# Fitting a minibinder to a bacterial (2Fe-2S)-binding protein

An isoleucine sits on a loop of the target, a (2Fe-2S)-binding protein from Bacteroidota, its greasy side chain flanked by an aspartate and a serine. A helical minibinder of 78 residues lies against this loop and the neighbouring strands and helix. All structures and outcomes here are computer predictions, and none has been checked by experiment.

Target sequence: MTDGLVKISILDAEGTETSLKLPLDISMNLMEVLKGEGYPVEAVCGGMALCATCRIRILEGGEQLPPRNDAEEDMLDTLPDTEPEHRLACQISDFSKIDGMRFQLDPAE

Starting binder: SEAEARERIQIWAKYIIWFMDMAARNPAENTGETQRRIAEMKRRFREMIQRLLREMGLDYLADQLSPEAIERILEAQR

Modelled complex:
Amino acid sequence: MTDGLVKISILDAEGTETSLKLPLDISMNLMEVLKGEGYPVEAVCGGMALCATCRIRILEGGEQLPPRNDAEEDMLDTLPDTEPEHRLACQISDFSKIDGMRFQLDPAE
Amino acid sequence: SEAEARERIQIWAKYIIWFMDMAARNPAENTGETQRRIAEMKRRFREMIQRLLREMGLDYLADQLSPEAIERILEAQR
């Protein structure tokens, strides 16, 4: 973890990795960051971020994330092909837990 | 270092400006809750810059950094 920034990596379907530096403790969730970077996710304000487009598959570095809360679990249960490494980016707001995390954007259809 | 401090400020400003612009573009998103979130982001941005300044030994500048100065910094980053 760098001074006040964390680094994450996003892997596309072709295997190309894009690195981002994120502001630690800015009060945004990961979905909002992805939307700001131009990824095709829906923005949801106010903590009602139960959107199918923000599902990610964590490849590495997700072990410090808290367990899925009930709302996240319920949403993931409605999506096809959900696996244990799937999380909703809108539910990831403590960036101190994601430094070095690698993931793919893996939305349901 | 100064380069690292500048990078951190630029990255924070980018996301705050994006969030402010998103709220301005989407009237349905421009709610009291959204405005509270923007204010909190700006408050945290100010605190982060103050910490940077104190780490650099510039406590007097950190003590003088006003919320209005944050608005000027954000405008300069546009």

Each round mutates the template, meaning the best design so far, and is compared with it. Mutated positions always belong to the binder.

## The target's N-terminal edge

Q: Do E to D at position 7 and E to T at position 40 do anything to predicted binding?

A: Not really, so the template stays. On the first helix, D7 keeps the salt bridge to target K21 but stops packing against it and target L5. On the second, T40 only grazes target S27. The shorter acid seems adequate.

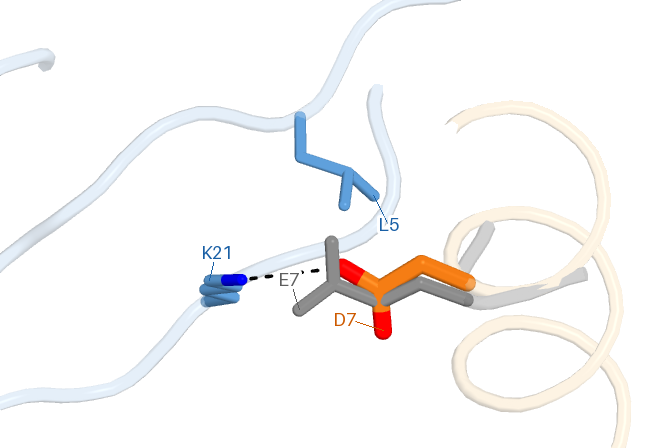
E to D at position 7 beside target L5 and K21, with the old side chain gray, the new one orange and target residues blue. Here and below, any dashes link polar atoms that lie close in one sampled model; the text follows the consensus of the predictions, so the two can differ.

Q: Is the modelled binding tighter, looser or the same with L to R at position 52?

A: About the same, and the template is unchanged. This second-helix leucine has no lasting contact, and arginine merely brushes target D3 without forming a salt bridge.

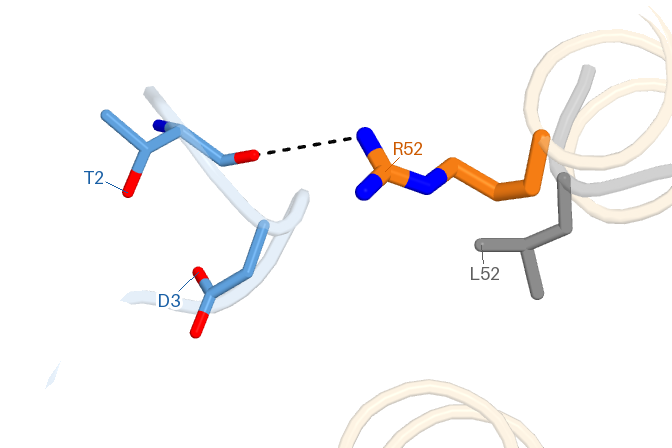
L to R at position 52, with target T2 and D3.

## The hydrophobic patch and its borders

Q: Do Y to H at position 15 and R to L at position 44 sacrifice predicted binding strength?

A: Yes, a great deal. In the template, Y15 lies against target P23, M28 and V33 and hydrogen-bonds to target E37, while R44 forms a salt bridge with target D25. Histidine offers less hydrophobic surface and leucine no charge. The variant has no reliable pose, and either mutation could be responsible.

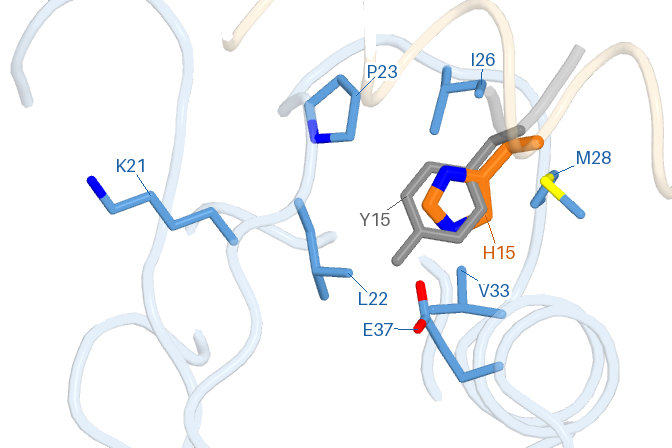
Y to H at position 15, with target residues including P23, M28, V33 and E37.

Q: Is the target expected to be held more firmly with E to R at position 7 and F to N at position 19?

A: No, far less firmly. Arginine puts a positive charge where E7 pairs with target K21, and asparagine replaces a ring that skims target E32. Repulsion is plausible, but no dependable pose emerges, and the mutations cannot be separated.

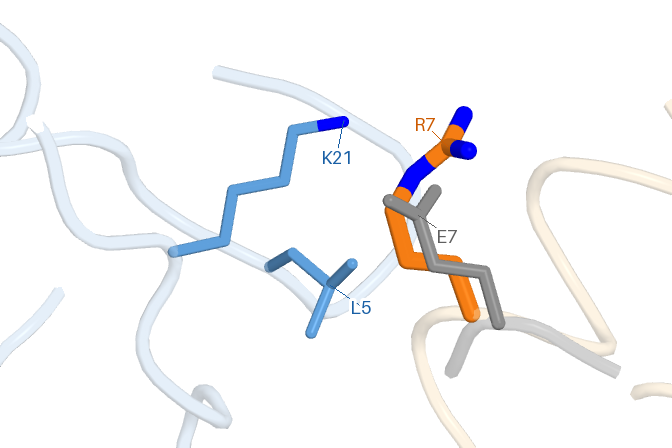
E to R at position 7, laid onto the earlier pose beside target L5 and K21.

Q: What is the computed verdict on I to W at position 11 and E to S at position 40?

A: Unfavourable; binding goes down. W11 retains the isoleucine's contacts with target L5 and K21 and adds L20, while position 40 stays clear of the target. Polar contacts appear elsewhere, but binder Y15 loses its hydrogen bond to target E37, and binder I16 leaves target I26. The bulky ring may unsettle its neighbours.

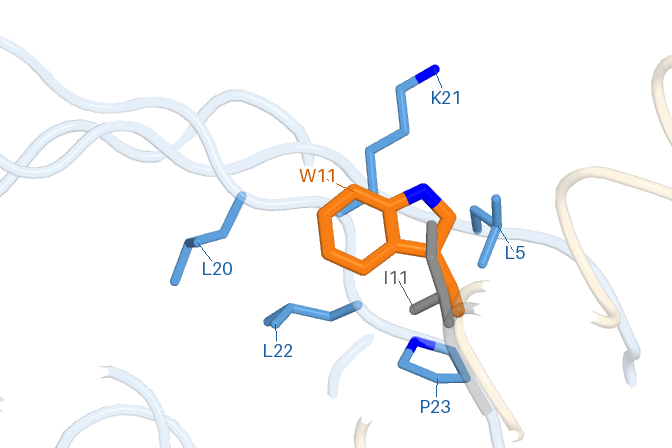
I to W at position 11, with target L5 and L20 through P23.

Q: Do I to T at position 11 and W to Y at position 12 affect predicted binding?

A: Yes, they weaken it. T11 keeps target L5 but trades K21 for P23. Y12 covers target P23, D25 and I26 as tryptophan does, adding a hydrogen bond to the D25 backbone, while binder I16 comes off I26. Both side chains are smaller and more polar, which may suit this greasy patch poorly.

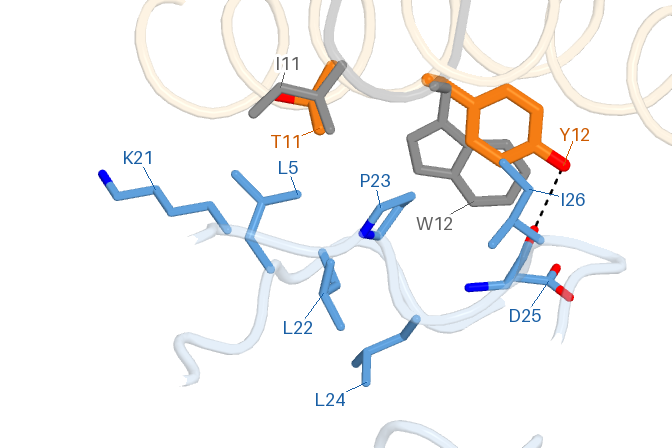
I to T at position 11 and W to Y at position 12, with target L5 and K21 through I26.

## Around the target's helix

Q: Tighter, looser or the same: what is predicted for R to Y at position 37?

A: Looser. From the second helix, R37 hydrogen-bonds to the backbone of target S27 and forms a salt bridge with target E32. Tyrosine hydrogen-bonds to both and packs against them, but has no charge. The missing salt bridge is a likely cost, though binder W18 also loses touch with target M28.

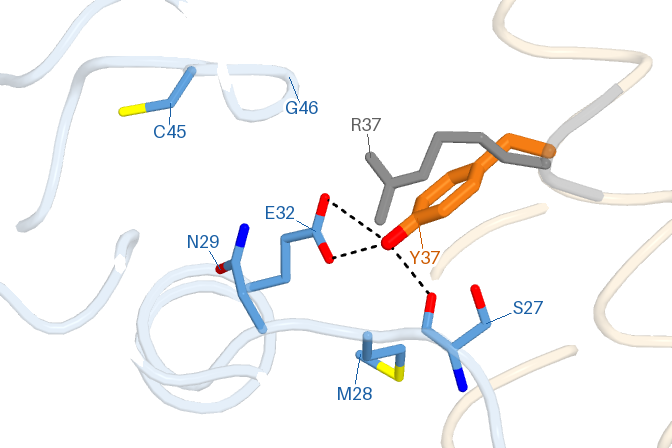
R to Y at position 37, with target residues including S27 and E32.

Q: Does R to P at position 37 give up binding strength in the model?

A: Yes. Proline reaches neither target S27 nor E32 and may strain the helix, and binder W18 again leaves target M28. New packing of binder F19 against E32 does not compensate.

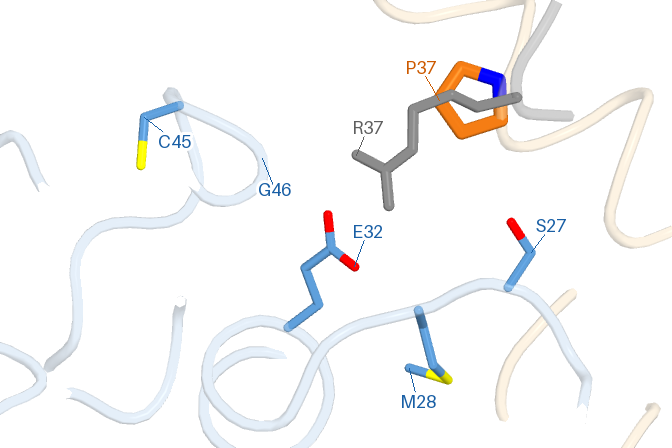
R to P at position 37, with target residues including S27, M28 and E32.

Q: Do E to D at position 7 and W to H at position 18 give a firmer predicted grip?

A: No, about as firm, so the template stands. D7 again preserves the bridge to target K21. W18 spreads over target M28, E32, K35 and G36, whereas H18 rests on G36 alone. Binder M22 now packs against K35 and G36, perhaps making up the difference.

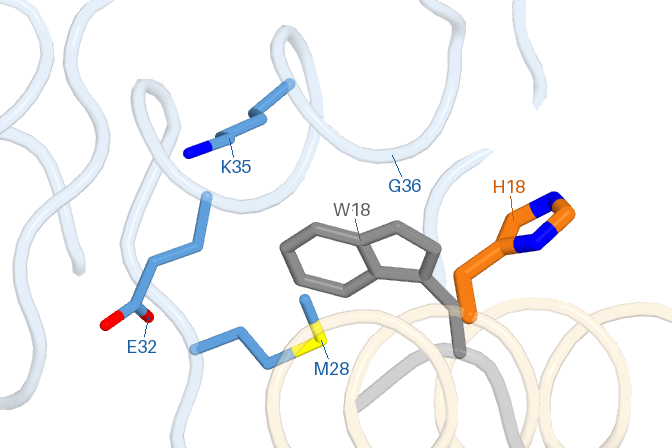
W to H at position 18, with target M28, E32, K35 and G36.

Q: How does the prediction judge F to A at position 19 with R to D at position 37?

A: Unfavourably; binding falls. Alanine gives up a light touch on target E32. Aspartate loses the arginine's links to target S27 and E32 and shares the latter's charge. The preceding mutations at position 37 suggest that this loss could suffice.

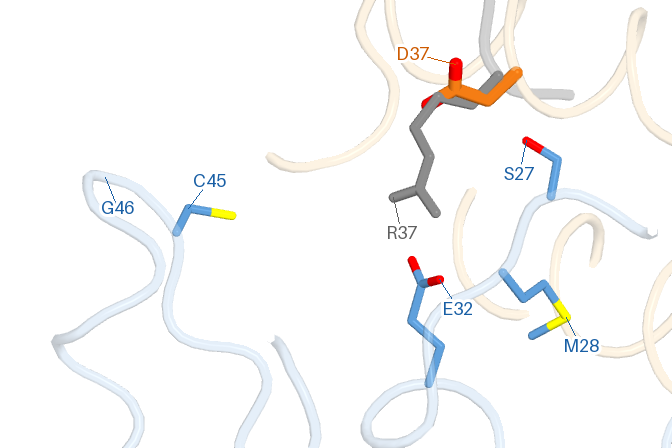
R to D at position 37, with target residues including S27 and E32.

Q: Do Y to I at position 15 and F to Y at position 19 make any difference to computed binding?

A: Yes, they weaken it sharply, and no trustworthy pose remains. Isoleucine lacks both the ring that covers target P23, M28 and V33 and the hydroxyl that reaches target E37. Position 19 only gains a hydroxyl, so suspicion falls on losing Y15, though neither mutation is tested alone.

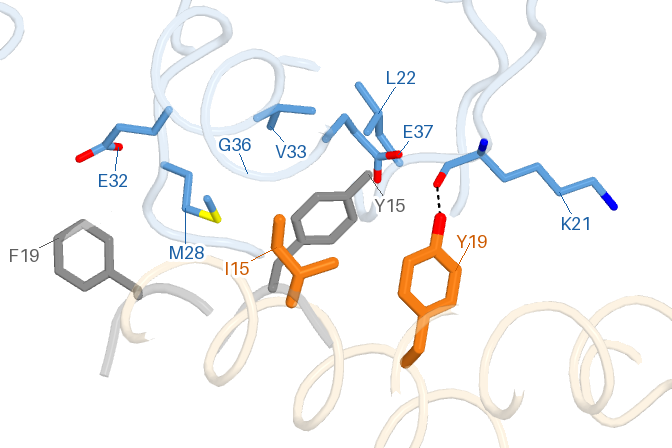
Y to I at position 15 and F to Y at position 19, with target residues including M28, E32, V33 and E37.

Q: Should we expect tighter, looser or unchanged binding from E to D at position 4 and M to D at position 22?

A: Tighter, by prediction, and this becomes the template. E4 sits near the like-charged target D3, and the shorter D4 withdraws, although binder E55 now approaches that acid. M22 hardly touches target C45, whereas D22 forms a salt bridge with target K35. Either mutation may contribute.

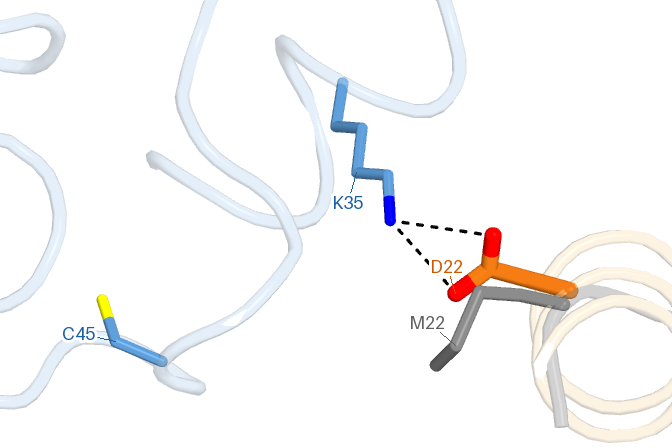
M to D at position 22, with target K35 and C45.

Q: Do W to H at position 18 and R to N at position 37 cost predicted binding strength?

A: Yes, heavily. H18 is again confined to target G36, now with a backbone hydrogen bond, and N37 loses target S27 and E32. Histidine is tolerated in an earlier round, which points toward position 37, though giving up both side chains near E32 may compound the damage.

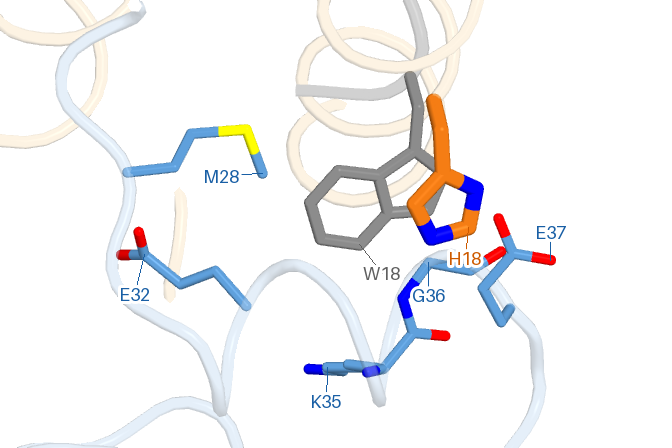
W to H at position 18, with target M28, E32 and K35 through E37.

## The target's loops and flanking charges

Q: Is the modelled hold any firmer with R to Y at position 8 and M to H at position 41?

A: No, it is much weaker. R8 lies against target D3 and L5; Y8 leaves D3 and adds G4, P23 and a hydrogen bond to D25. H41 hydrogen-bonds to the backbone of target S27 but loses the methionine's packing on target M28. Binder R44 loses its bridge to D25, and binder I16 leaves target I26. The new hydrogen bonds apparently cannot repay these losses.

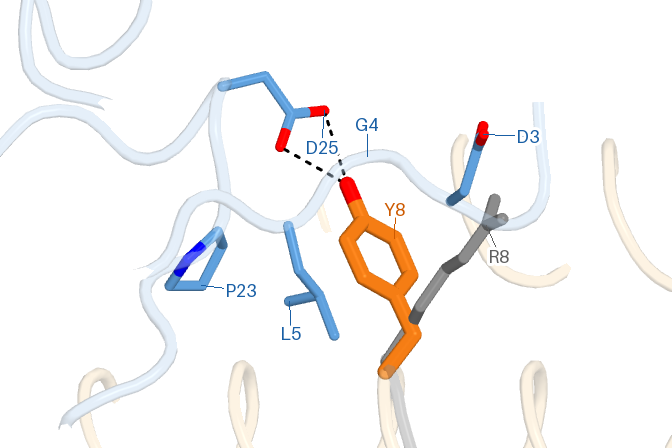
R to Y at position 8, with target D3, G4, L5, P23 and D25.

Q: What verdict does the prediction give F to K at position 19 and R to Q at position 51?

A: Very unfavourable. F19 lightly touches target M28 and E32, and in this template R51 has a salt bridge to target D3, which glutamine loses. K19 pairs with target E37, but the binder sits in a different pose, so that bridge is no simple addition to the old interface.

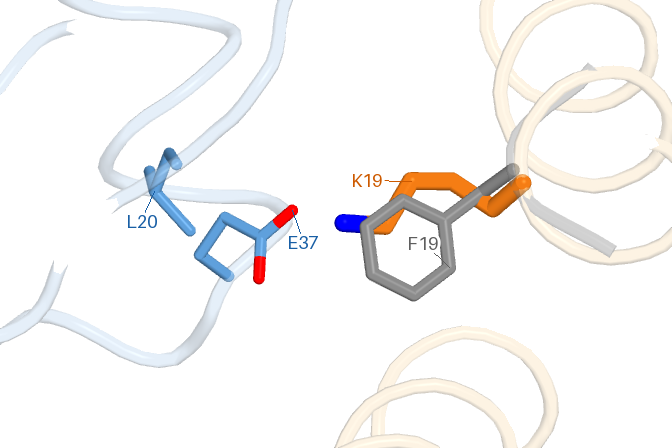
F to K at position 19, with the old binder laid onto the new pose beside target L20 and E37.

Q: Does R to L at position 8 do anything to expected binding?

A: Yes, it is predicted to strengthen it, and the mutation enters the template. Leucine trades the arginine's contact with target D3 for G4 and keeps L5. Binder D4 settles against target T2, and binder E55 no longer crowds D3. A compact hydrophobic side chain probably suits the surface around L5.

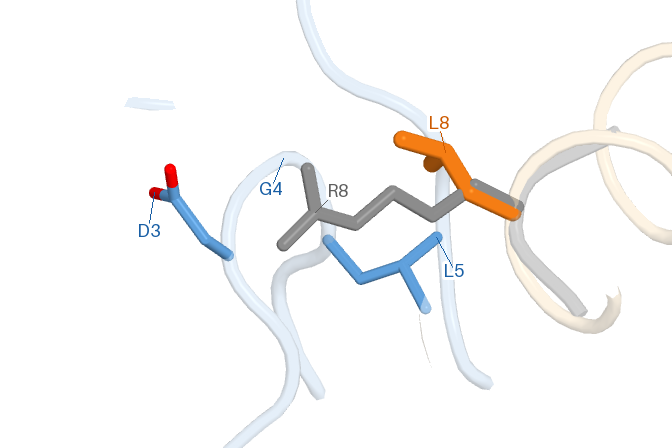
R to L at position 8, with target D3, G4 and L5.

Q: Is predicted binding tighter, looser or the same with I to V at position 11 and W to Y at position 12?

A: Looser. V11 keeps target L5 and P23 but falls short of K21. Y12 again hydrogen-bonds to the backbone of target D25, but no longer packs against that residue. Valine is nonpolar, so reduced size at one or both positions better explains this round and its threonine counterpart than polarity at position 11 does.

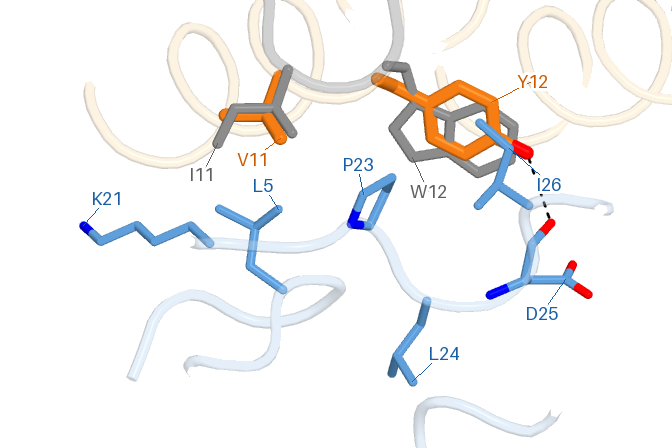
I to V at position 11 and W to Y at position 12, with target residues including L5, K21, P23, D25 and I26.

Q: Do E to R at position 7 and R to Q at position 37 sacrifice computed binding strength?

A: Yes, severely. The template's salt bridges from E7 to target K21 and from R37 to target E32 both vanish. The binder shifts, with R7 finding E32 and Q37 just grazing K21. These opposite charges may normally help hold it in register.

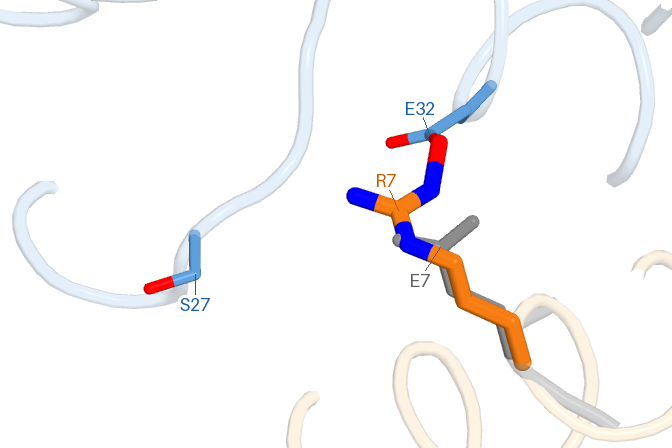
E to R at position 7, with the old binder laid onto the new pose beside target S27 and E32.

Q: Do W to R at position 18 and L to R at position 52 leave the target more firmly bound in the model?

A: Yes, more firmly, and both are kept. In this template W18 packs only against target G36. R18 retains that contact, hydrogen-bonds to its backbone and forms a salt bridge with target E37. Position 52, previously out of contact, now has a salt bridge and a backbone hydrogen bond to target D3. R52 alone is neutral in the starting binder, where it lacks these bonds, so either arginine may contribute here.

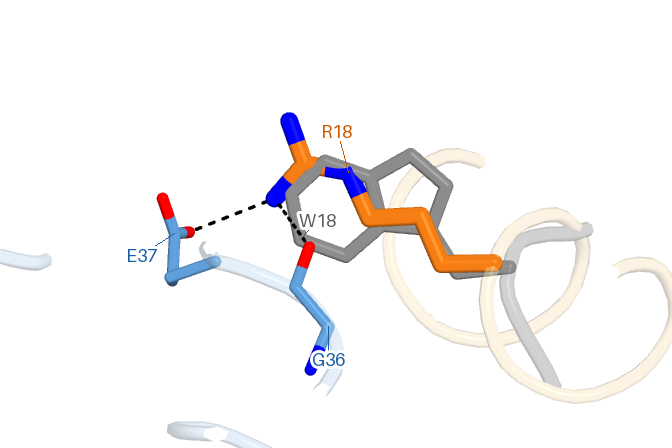
W to R at position 18, with target G36 and E37.

## The whole interface

The best design carries D4, L8, R18, D22 and R52. It is predicted to bind far better than the starting binder, with a confidently modelled interface.

Final binder: SEADARELIQIWAKYIIRFMDDAARNPAENTGETQRRIAEMKRRFREMIQRRLREMGLDYLADQLSPEAIERILEAQR

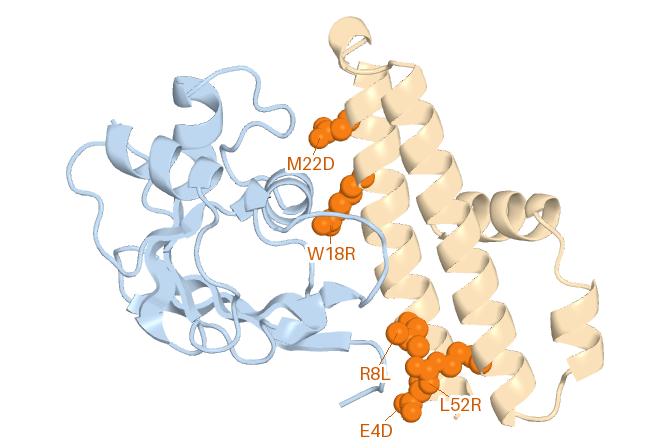
The final complex, with the target pale blue, the binder pale orange and side chains that differ from the start as orange spheres.

The predictions favor a hydrophobic centre on the binder: L8 and I11 against target L5, W12 over target P23 and I26, Y15 on target M28 and V33 with its hydroxyl reaching E37, and M41 on target S27 and M28. Much of this evidence comes from paired mutations.

Around that centre they favor complementary charges: acids at binder positions 7 and 22 for target K21 and K35, and arginines at 18, 37 and 52 for target E37, E32 and D3. Binder R44 stays beside the target's D25 backbone. The case for R37 is clearest, since replacing it alone lowers predicted binding.

The modelled outcomes argue against reversing the charge at position 7, resizing I11, shrinking W12, replacing Y15, or trading close packing or a salt bridge for an extra hydrogen bond.